User: A tyrosine sits among hydrophobic strand residues, beside a loop rich in glutamate. This site belongs to late endosomal/lysosomal adaptor and MAPK and MTOR activator 5 from Naegleria, and the binder is an antibody Fv.

Target: MDESVKQLNQQVQSQEEEILGYCCADNNGFCINSFGNLENNAEATSGYIRGILKRANRLALSNGQSNPVVVVECDSTKYILQSQDNANVCVVRKSSQNNLSSESEQEKE

Starting Fv: VH: QVQLQQPGAELVKPGASVKLSCKASGYTFTDHNIHWVKQRPGHGLEWIGEINPKNGKTNYNEKIQKKATLTADKSSSTAFMQLSSLTSEDSAVYYCARLFNPFDDNVWGAGTTVTVSS VL: DILLTQSPAILSVSPGERVSFSCRASQSSKSPVHWYQQRTNGSPRLLIKYMYLLNSGIPSRFSGSGSGTDFTLSINSVESEDIANYYCQQSDKGLMTFGSGTKLEIK

Modelled complex:
């Protein structure tokens, strides 16, 4: 067994708040800006981001509420989305219960 | 209602150490990291580091000389920063803060003014 | 080292004018930028998050824009309460970095 595997537990792990990816779409679904793990698929992702937020905003508005924050929770990652004016923003983080690099979260019982 | 409480001032002698406190209230202390930021008079903001109160793991700014040791006490919901071997360059306001995650409220303490003087 | 370059160091404008604050990130830094206000003797206050989103409770005269590594904070009609220092901020690979700051003065 390579010693490098054991060394992973000694590194200071970045906290849950570090962004894995970022993408912002305009109201037409075109990418304004993207970083991290959303860069490689930015144009398709921008369309999805806008589509999700358009529907969520309509739901909130039809119930007398302002634009919501939308969370899509997956096994290892979550997507947090919010829109304002012409900006439709998506931030990707590690799941709050599963860290992508979490070797330290061994549940003993 | 989320608050980070810091003492207002500390006067210390050169070469000594000081331990600054940051008491959290209004939320579950272990759910968010605590960040520490230095600001010398007339200067900008300098990030010192952060601590995860759940497991005690720390992350320090590699670009500056290490003067700080971060700890957290779950039972008192308090984060601490110890500054060692103080010089006049360490005279500053020290803030603790909770990050916006990503759309949660950003919360800052009022800061502790540390004065290193003989 | 500063990864975020803010210019100019001081902006001096009349009440009601539009003002813009510039922040430039290094080409190797691939993260969104956030903007803070700090009034004299006050703690930093988050204004704009993730480049474009106005933080809760912040007046609509504030806005964020930019693309690539060039970012801008704007106030479309400056008020006396806007006298403060303004900082851009970025977190990348576990390192949080603040810009050098721009002081806004009202004349």
């Amino acid at each position: 067994m390579d010693e490098s595997v054991k060394q992973l537990n000694q590194q200071v792990q970045s906290q849950e708040e570090e962004i894995l990816g970022y993408c912002c779409a305009d109201n037409n679904g075109f990418c304004i800006n993207s970083f991290g793990n959303l860069e490689n698929n930015a144009e398709a992702t921008s369309g999805y981001i806008r589509g999700i937020l358009k529907r969520a905003n309509r739901l909130a508005l039809s119930n007398g509420q302002s634009n919501p924050v939308v969370v899509v929770e997956c096994d290892s990652t979550k997507y947090i989305l919010q829109s304002q004016d012409n900006a439709n923003v998506c931030v990707v983080r590690k799941s709050s219960q599963n860290n992508l690099s979490s070797e330290s979260e061994q549940e003993k019982e | 209602q989320v608050q980070l409480q810091q003492p207002g001032a500390e006067l210390v002698k050169p070469g000594a150490s000081v331990k600054l406190s940051c008491k959290a209230s209004g939320y579950t202390f272990t759910d968010h990291n605590i960040h520490w930021v230095k600001q010398r008079p007339g200067h900008g903001l300098e990030w010192i580091g952060e601590i995860n109160p759940k497991n005690g793991k720390t992350n320090y700014n590699e670009k500056i000389q290490k003067k700080a040791t971060l700890t957290a006490d779950k039972s008192s919901s308090t984060a601490f920063m110890q500054l060692s071997s103080l010089t006049s360059e360490d005279s500053a306001v020290y803030y603790c803060a909770r990050l916006f995650n990503p759309f949660d409220d950003n919360v800052w303490g009022a800061g502790t003014t540390v004065t290193v003087s003989s | 080292d500063i990864l975020l370059t803010q210019s100019p160091a001081i902006l001096s404008v009349s009440p009601g004018e539009r003002v813009s604050f510039s922040c430039r990130a290094s080409q190797s830094s691939k993260s969104p930028v956030h903007w803070y206000q700090q009034r004299t003797n006050g703690s930093p206050r988050l204004l704009i998050k993730y480049m474009y989103l106005l933080n809760s409770g912040i007046p609509s005269r504030f806005s964020g824009s930019g693309s690539g590594t060039d970012f801008t904070l704007s106030i479309n009609s400056v008020e006396s309460e806007d006298i403060a220092n303004y900082y851009c901020q970025q977190s990348d690979k576990g390192l949080m970095t603040f810009g050098s700051g721009t002081k806004l003065e009202i004349k």

How should I read the mutations?

Advisor: All structures and outcomes here are model predictions, untested by experiment. Numbering is sequential along each chain. Binder residues are marked heavy or light; unmarked ones are the target's. Each round is compared with the template, the best design so far.

User: Light Leu53 rests on Val89, and light Lys93 grazes Glu18. Does light Leu53Arg/Lys93Arg weaken or strengthen binding?

Advisor: It greatly weakens predicted binding, and no reliable pose emerges. A charge may be unwelcome against Val89, though this round cannot separate the mutations.

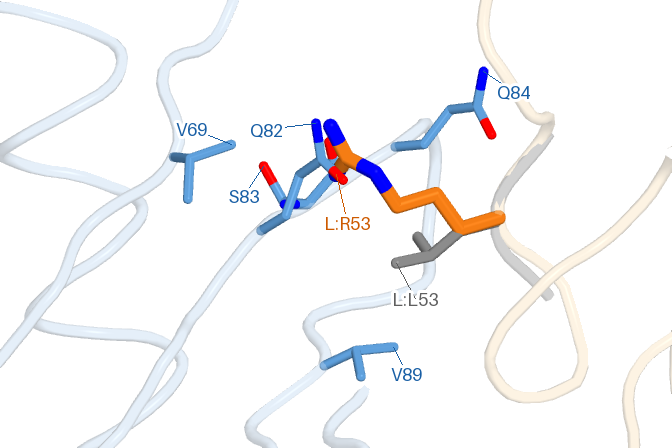
Light Leu53Arg overlaid on the template pose near Val89 and Gln82, with the old side chain gray, the new orange and target residues blue. Each close-up shows one of several predicted models, with close polar atoms joined by dashes; the text goes by what most predictions agree on, which may be fewer bonds.

User: Heavy Asn52 hydrogen-bonds to Gln15. Light Tyr50 lies against Ile19, Tyr22 and Val91, with a backbone hydrogen bond to Tyr22. Gain, loss or no change from heavy Asn52Thr/light Tyr50Arg?

Advisor: A large predicted loss, with no dependable placement. Arginine probably suits that hydrophobic patch poorly, and threonine may not reach Gln15.

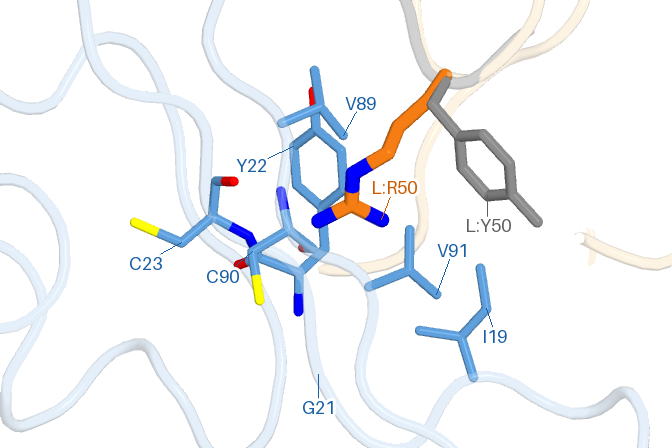
Light Tyr50Arg overlaid on the template pose near Ile19, Tyr22 and Val91.

User: Heavy Leu99 has no stable target contact. Will heavy Leu99Asp let the binder engage more strongly?

Advisor: No, far less strongly in the model, which finds no convincing pose. Aspartate may repel nearby Glu17, or leucine may support its own loop.

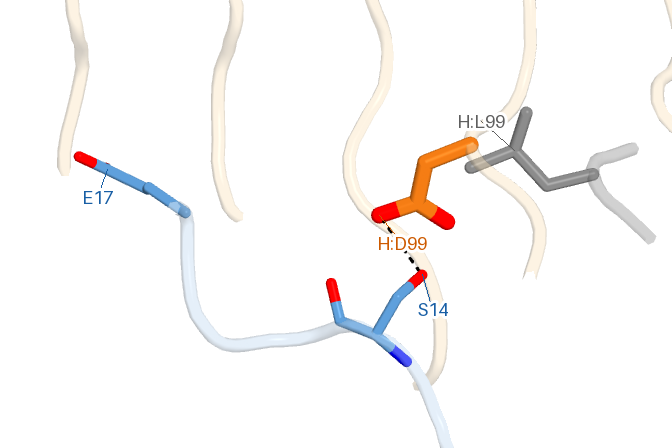
Heavy Leu99Asp with Ser14 and Glu17.

User: Neither heavy His32 nor light Ser91 touches the target consistently. What is the expected outcome of heavy His32Arg/light Ser91Arg?

Advisor: Probably improved binding, making this the template. Heavy Arg32 forms salt bridges with Glu16 and Glu17, light Arg91 lies against Glu17, and light Tyr52 gains a hydrogen bond to Asn33. Positive charge likely complements the acidic loop, though each arginine's share is unknown.

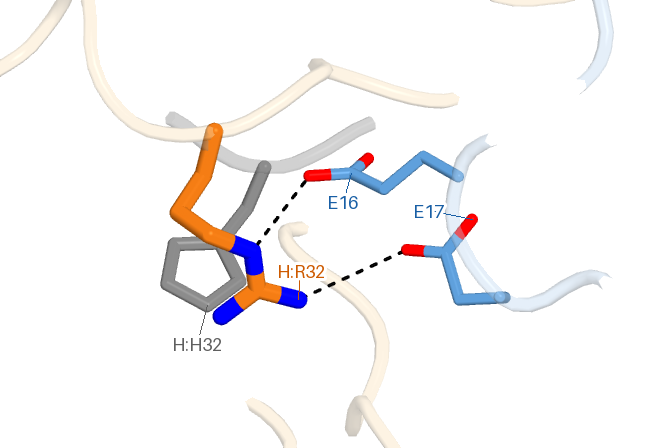
Heavy His32Arg with Glu16 and Glu17.

User: Heavy Leu99 now brushes Glu17, and heavy Asn101 brushes Glu17 and Arg93. Does heavy Leu99Ser/Asn101Asp weaken or strengthen binding?

Advisor: It weakens it in the prediction. Heavy Ser99 hydrogen-bonds to Glu17 and heavy Asp101 pairs with Arg93, but the pose shifts and heavy Arg32 loses its bridge to Glu16. The new bonds apparently do not repay the disruption.

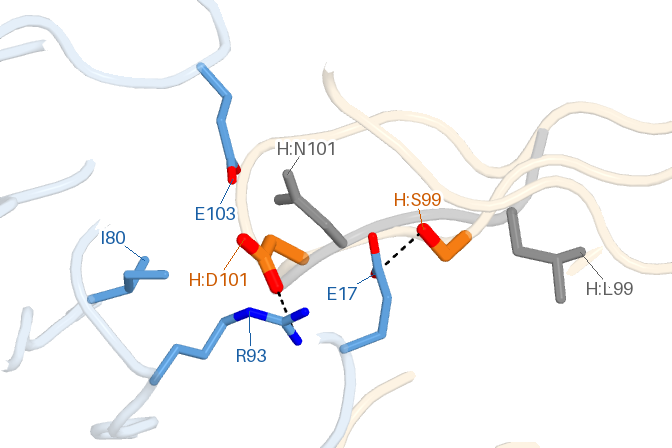
Heavy Leu99Ser/Asn101Asp with Glu17 and Arg93.

User: Heavy Phe103 covers Val69 and Ile80. Gain, loss or no change from heavy Phe103Gln?

Advisor: No real change is predicted, so the template stays. Glutamine still meets Ile80 and hydrogen-bonds to Lys78, suggesting a ring is optional here.

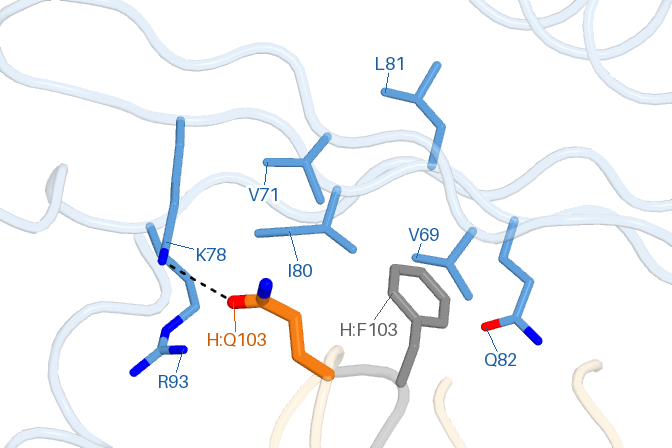
Heavy Phe103Gln with Val69, Lys78 and Ile80.

User: Light Tyr50 contacts Tyr22 and Val91, while light Tyr52 touches Cys24 and Ala87 and hydrogen-bonds to Asn33. Will light Tyr50Leu/Tyr52His engage more strongly?

Advisor: No, less strongly, the model predicts. Leucine loses Val91 and the backbone bond to Tyr22. Histidine hydrogen-bonds to Tyr22 instead of Asn33, and the pose moves. The smaller side chains probably fill this surface less well.

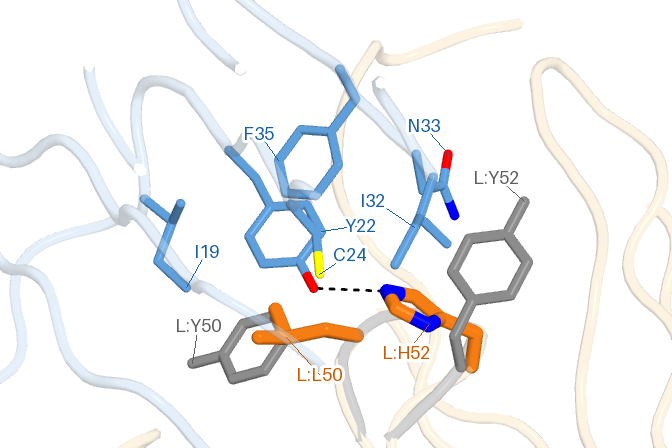
Light Tyr50Leu/Tyr52His near Tyr22, Cys24 and Asn33, with the old binder overlaid on the new pose.

User: Heavy Asp31 skims Glu16, and light Lys93 has a backbone hydrogen bond with Glu18. What is expected from heavy Asp31Val/light Lys93Arg?

Advisor: Probably unchanged binding, and the template stands. Valine makes no lasting contact, and arginine keeps the backbone bond. This tolerance points to light Leu53Arg as the first round's likelier problem.

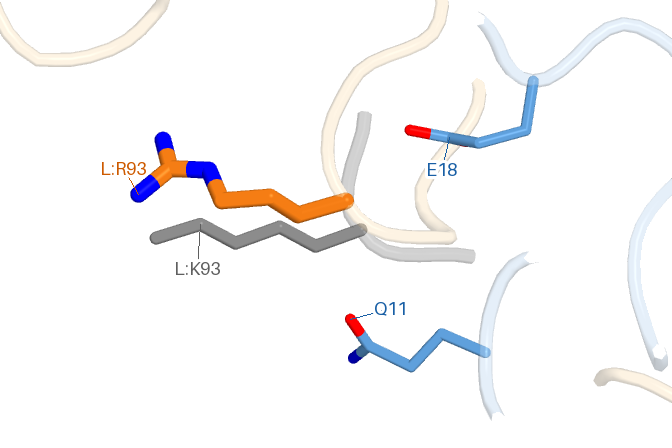
Light Lys93Arg with Gln11 and Glu18.

User: Light Tyr52 sits on Cys24 and Ala87, bonded to Asn33. Does light Tyr52Phe weaken or strengthen binding?

Advisor: It weakens modelled binding. The ring keeps Cys24 and Ala87 and adds Ile32, but the Asn33 bond goes, the pose shifts, and heavy Arg32 loses its bridge to Glu17. The hydroxyl may help position the binder.

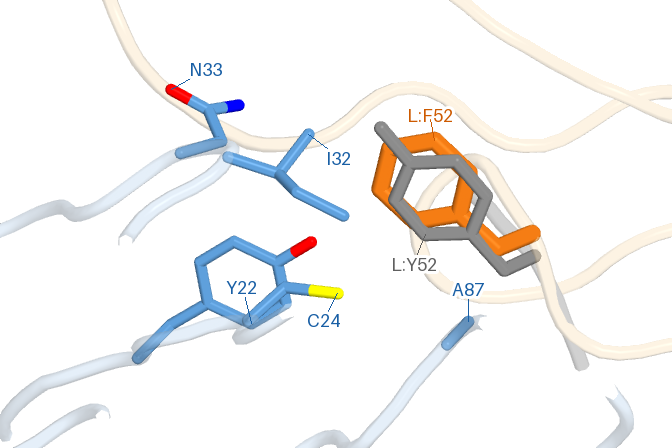
Light Tyr52Phe with Cys24, Ile32, Asn33 and Ala87.

User: Heavy Pro102 touches Ile80 and Arg93, and light Lys93 has its backbone bond to Glu18. Gain, loss or no change from heavy Pro102Met/light Lys93Tyr?

Advisor: A predicted gain, and both enter the template. Methionine spreads over Val69, Ile80, Gln82 and Val91, while tyrosine only grazes Glu18. Fuller hydrophobic packing plausibly outweighs the loss of light Tyr52's bond to Asn33.

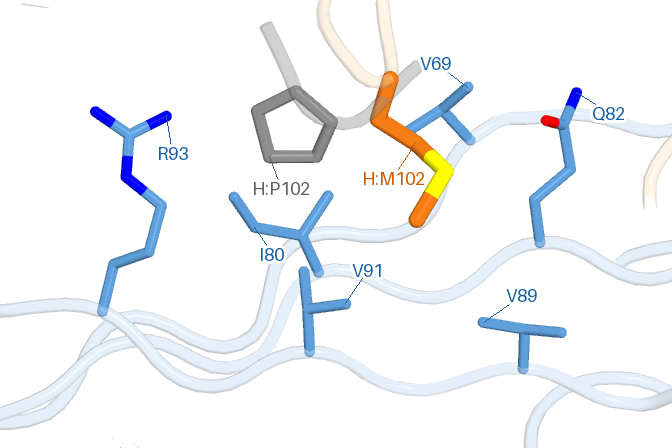
Heavy Pro102Met with Val69, Ile80, Gln82 and Val91.

User: With light Tyr93 just grazing Glu18, will the reversal, light Tyr93Lys, engage more strongly?

Advisor: No, about as strongly in the model, although the backbone bond to Glu18 returns. That suggests heavy Met102 supplies the previous gain. The template keeps light Tyr93.

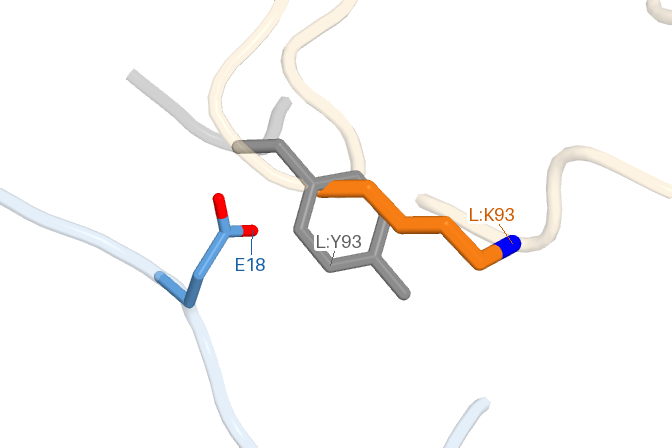
Light Tyr93Lys with Glu18.

User: Heavy Arg32 forms a salt bridge with Glu16, and light Asp92 has no regular target contact. What is expected from heavy Arg32Leu/light Asp92Thr?

Advisor: Probably diminished binding. Leucine touches Glu16 but cannot pair with its charge, and threonine finds no partner. The lost bridge is the likelier cause, though it is not isolated.

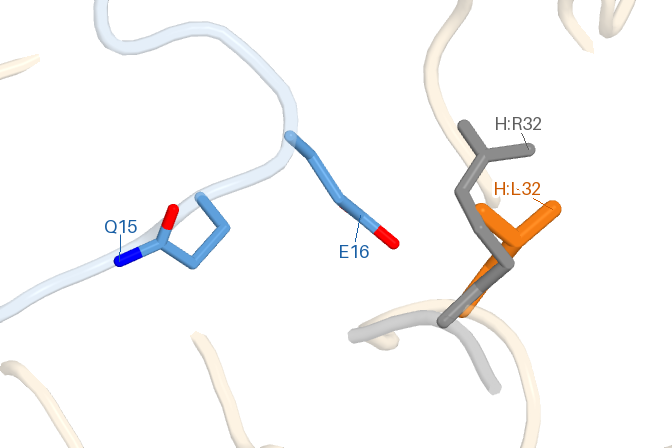
Heavy Arg32Leu with Gln15 and Glu16.

User: Light Leu53 rests on Val89, and light Leu54 has a backbone hydrogen bond with Gln84. Does light Leu53Gln/Leu54Phe weaken or strengthen binding?

Advisor: It sharply weakens predicted binding, leaving no trustworthy pose. As with arginine, a polar group may sit badly on Val89, though the bulkier phenylalanine could also interfere.

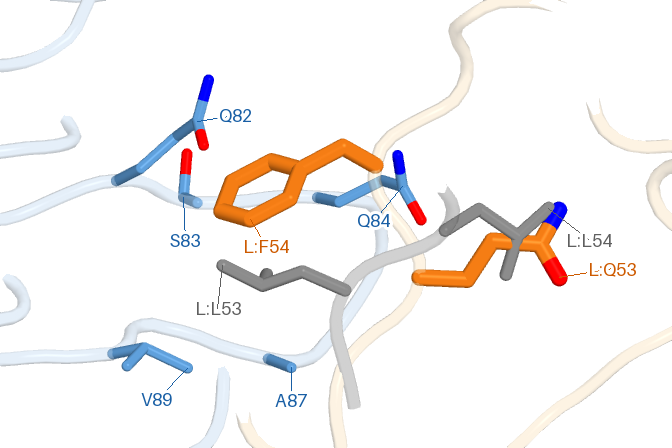
Light Leu53Gln/Leu54Phe overlaid on the template pose near Gln84, Ala87 and Val89.

User: Light Ser31 only brushes Ile19 and Phe35. Gain, loss or no change from light Ser31Met?

Advisor: A computed gain, which updates the template. Methionine settles against Ile19, probably covering hydrophobic surface that serine leaves open. Heavy His35 also gains a hydrogen bond to Glu17, and light Tyr52 regains its bond to Asn33.

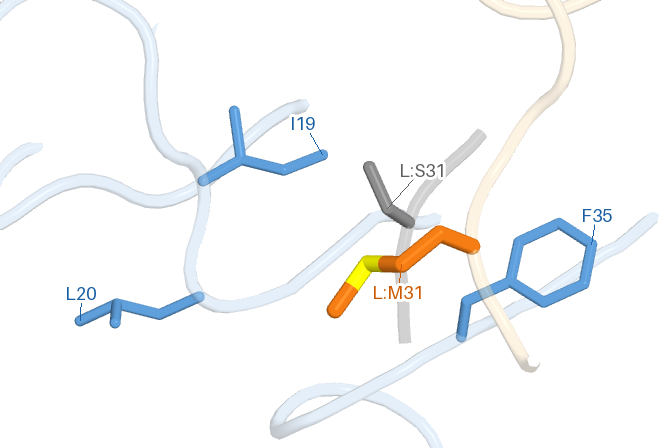
Light Ser31Met with Ile19, Leu20 and Phe35.

User: Light Tyr50 touches Val91 and has its backbone bond to Tyr22. Light Tyr52 lies on Cys24, Ile32 and Ala87, bonded to Asn33. Will light Tyr50Phe/Tyr52Phe engage more strongly?

Advisor: No, much less strongly by prediction. Both rings still pack, but the Asn33 bond disappears, and light residues 31, 32 and 51 lose Ile19, Phe35 and Tyr22 respectively. The hydroxyls may help align these loops, although the contacts do not fully explain so large a drop.

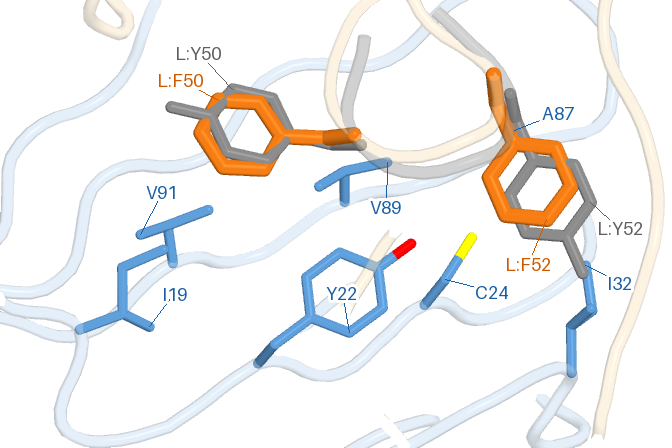
Light Tyr50Phe/Tyr52Phe with Tyr22, Cys24, Ile32 and Val91.

User: Heavy Asn33 touches Ser14, and heavy Phe103 covers Val69, Val71 and Ile80. What is expected from heavy Asn33Ser/Phe103Gln?

Advisor: Probably unchanged binding, so the template holds. Serine hydrogen-bonds to the Ser14 backbone, while glutamine only skims those three hydrophobic residues. Heavy position 103 again looks tolerant.

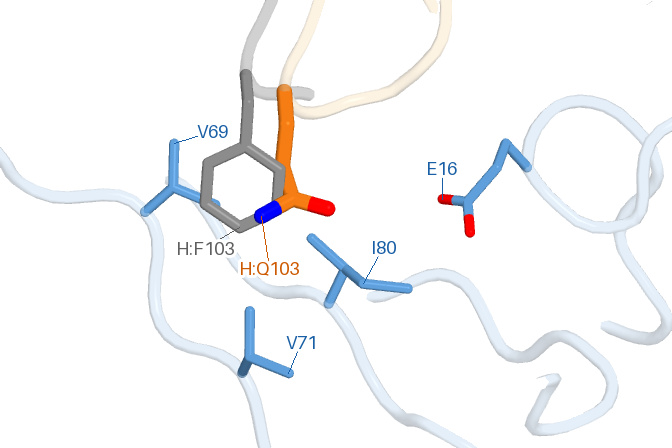
Heavy Phe103Gln with Val69, Val71 and Ile80.

User: In this template light Tyr52 still contacts Cys24, Ile32, Ala87 and Asn33. Does light Tyr52Phe alone weaken or strengthen binding?

Advisor: It weakens predicted binding, with the nonpolar contacts kept and Asn33 lost. The drop is smaller than with two phenylalanines, suggesting that light Tyr50's hydroxyl also matters.

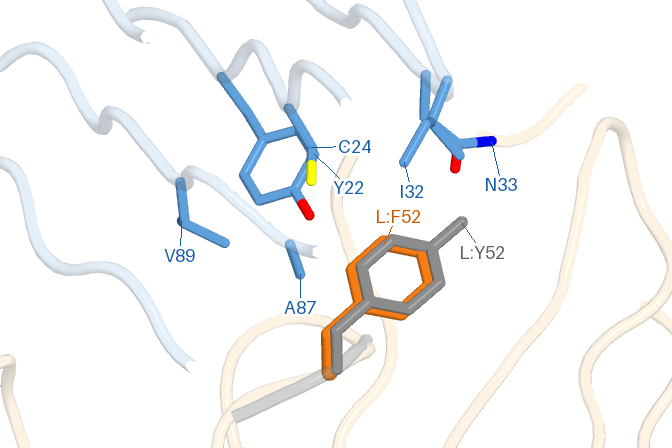
Light Tyr52Phe with Cys24, Ile32, Asn33 and Ala87.

User: Which design comes out best?

Advisor: The one carrying heavy His32Arg/Pro102Met and light Ser31Met/Ser91Arg/Lys93Tyr, predicted to bind far better than the start.

Final Fv: VH: QVQLQQPGAELVKPGASVKLSCKASGYTFTDRNIHWVKQRPGHGLEWIGEINPKNGKTNYNEKIQKKATLTADKSSSTAFMQLSSLTSEDSAVYYCARLFNMFDDNVWGAGTTVTVSS VL: DILLTQSPAILSVSPGERVSFSCRASQSSKMPVHWYQQRTNGSPRLLIKYMYLLNSGIPSRFSGSGSGTDFTLSINSVESEDIANYYCQQRDYGLMTFGSGTKLEIK

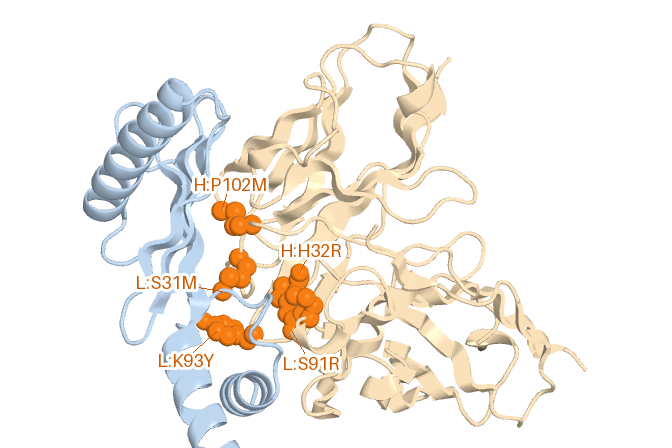
The whole final complex, with the target pale blue, the binder pale orange and side chains that differ from the start as orange spheres.

User: What does this target want from a binder?

Advisor: The predictions favor positive charge facing Glu16, Glu17 and Glu18, supplied by arginines at heavy 32 and light 91. They favor flexible hydrophobic side chains on the neighboring patches: methionine at heavy 102 over Ile80 and Val91, and at light 31 against Ile19. They also favor keeping light Tyr50 by Tyr22 and Val91, light Tyr52 by Cys24 and Asn33, and light Leu53 on Val89. Light 93 and heavy 103 tolerate the substitutions tried.

They disfavor removing the hydroxyls from light Tyr50 and Tyr52 and replacing heavy Leu99 with a small polar or acidic residue. Judging from paired mutations, polar or charged side chains at light 53 and arginine at light 50 are also best avoided.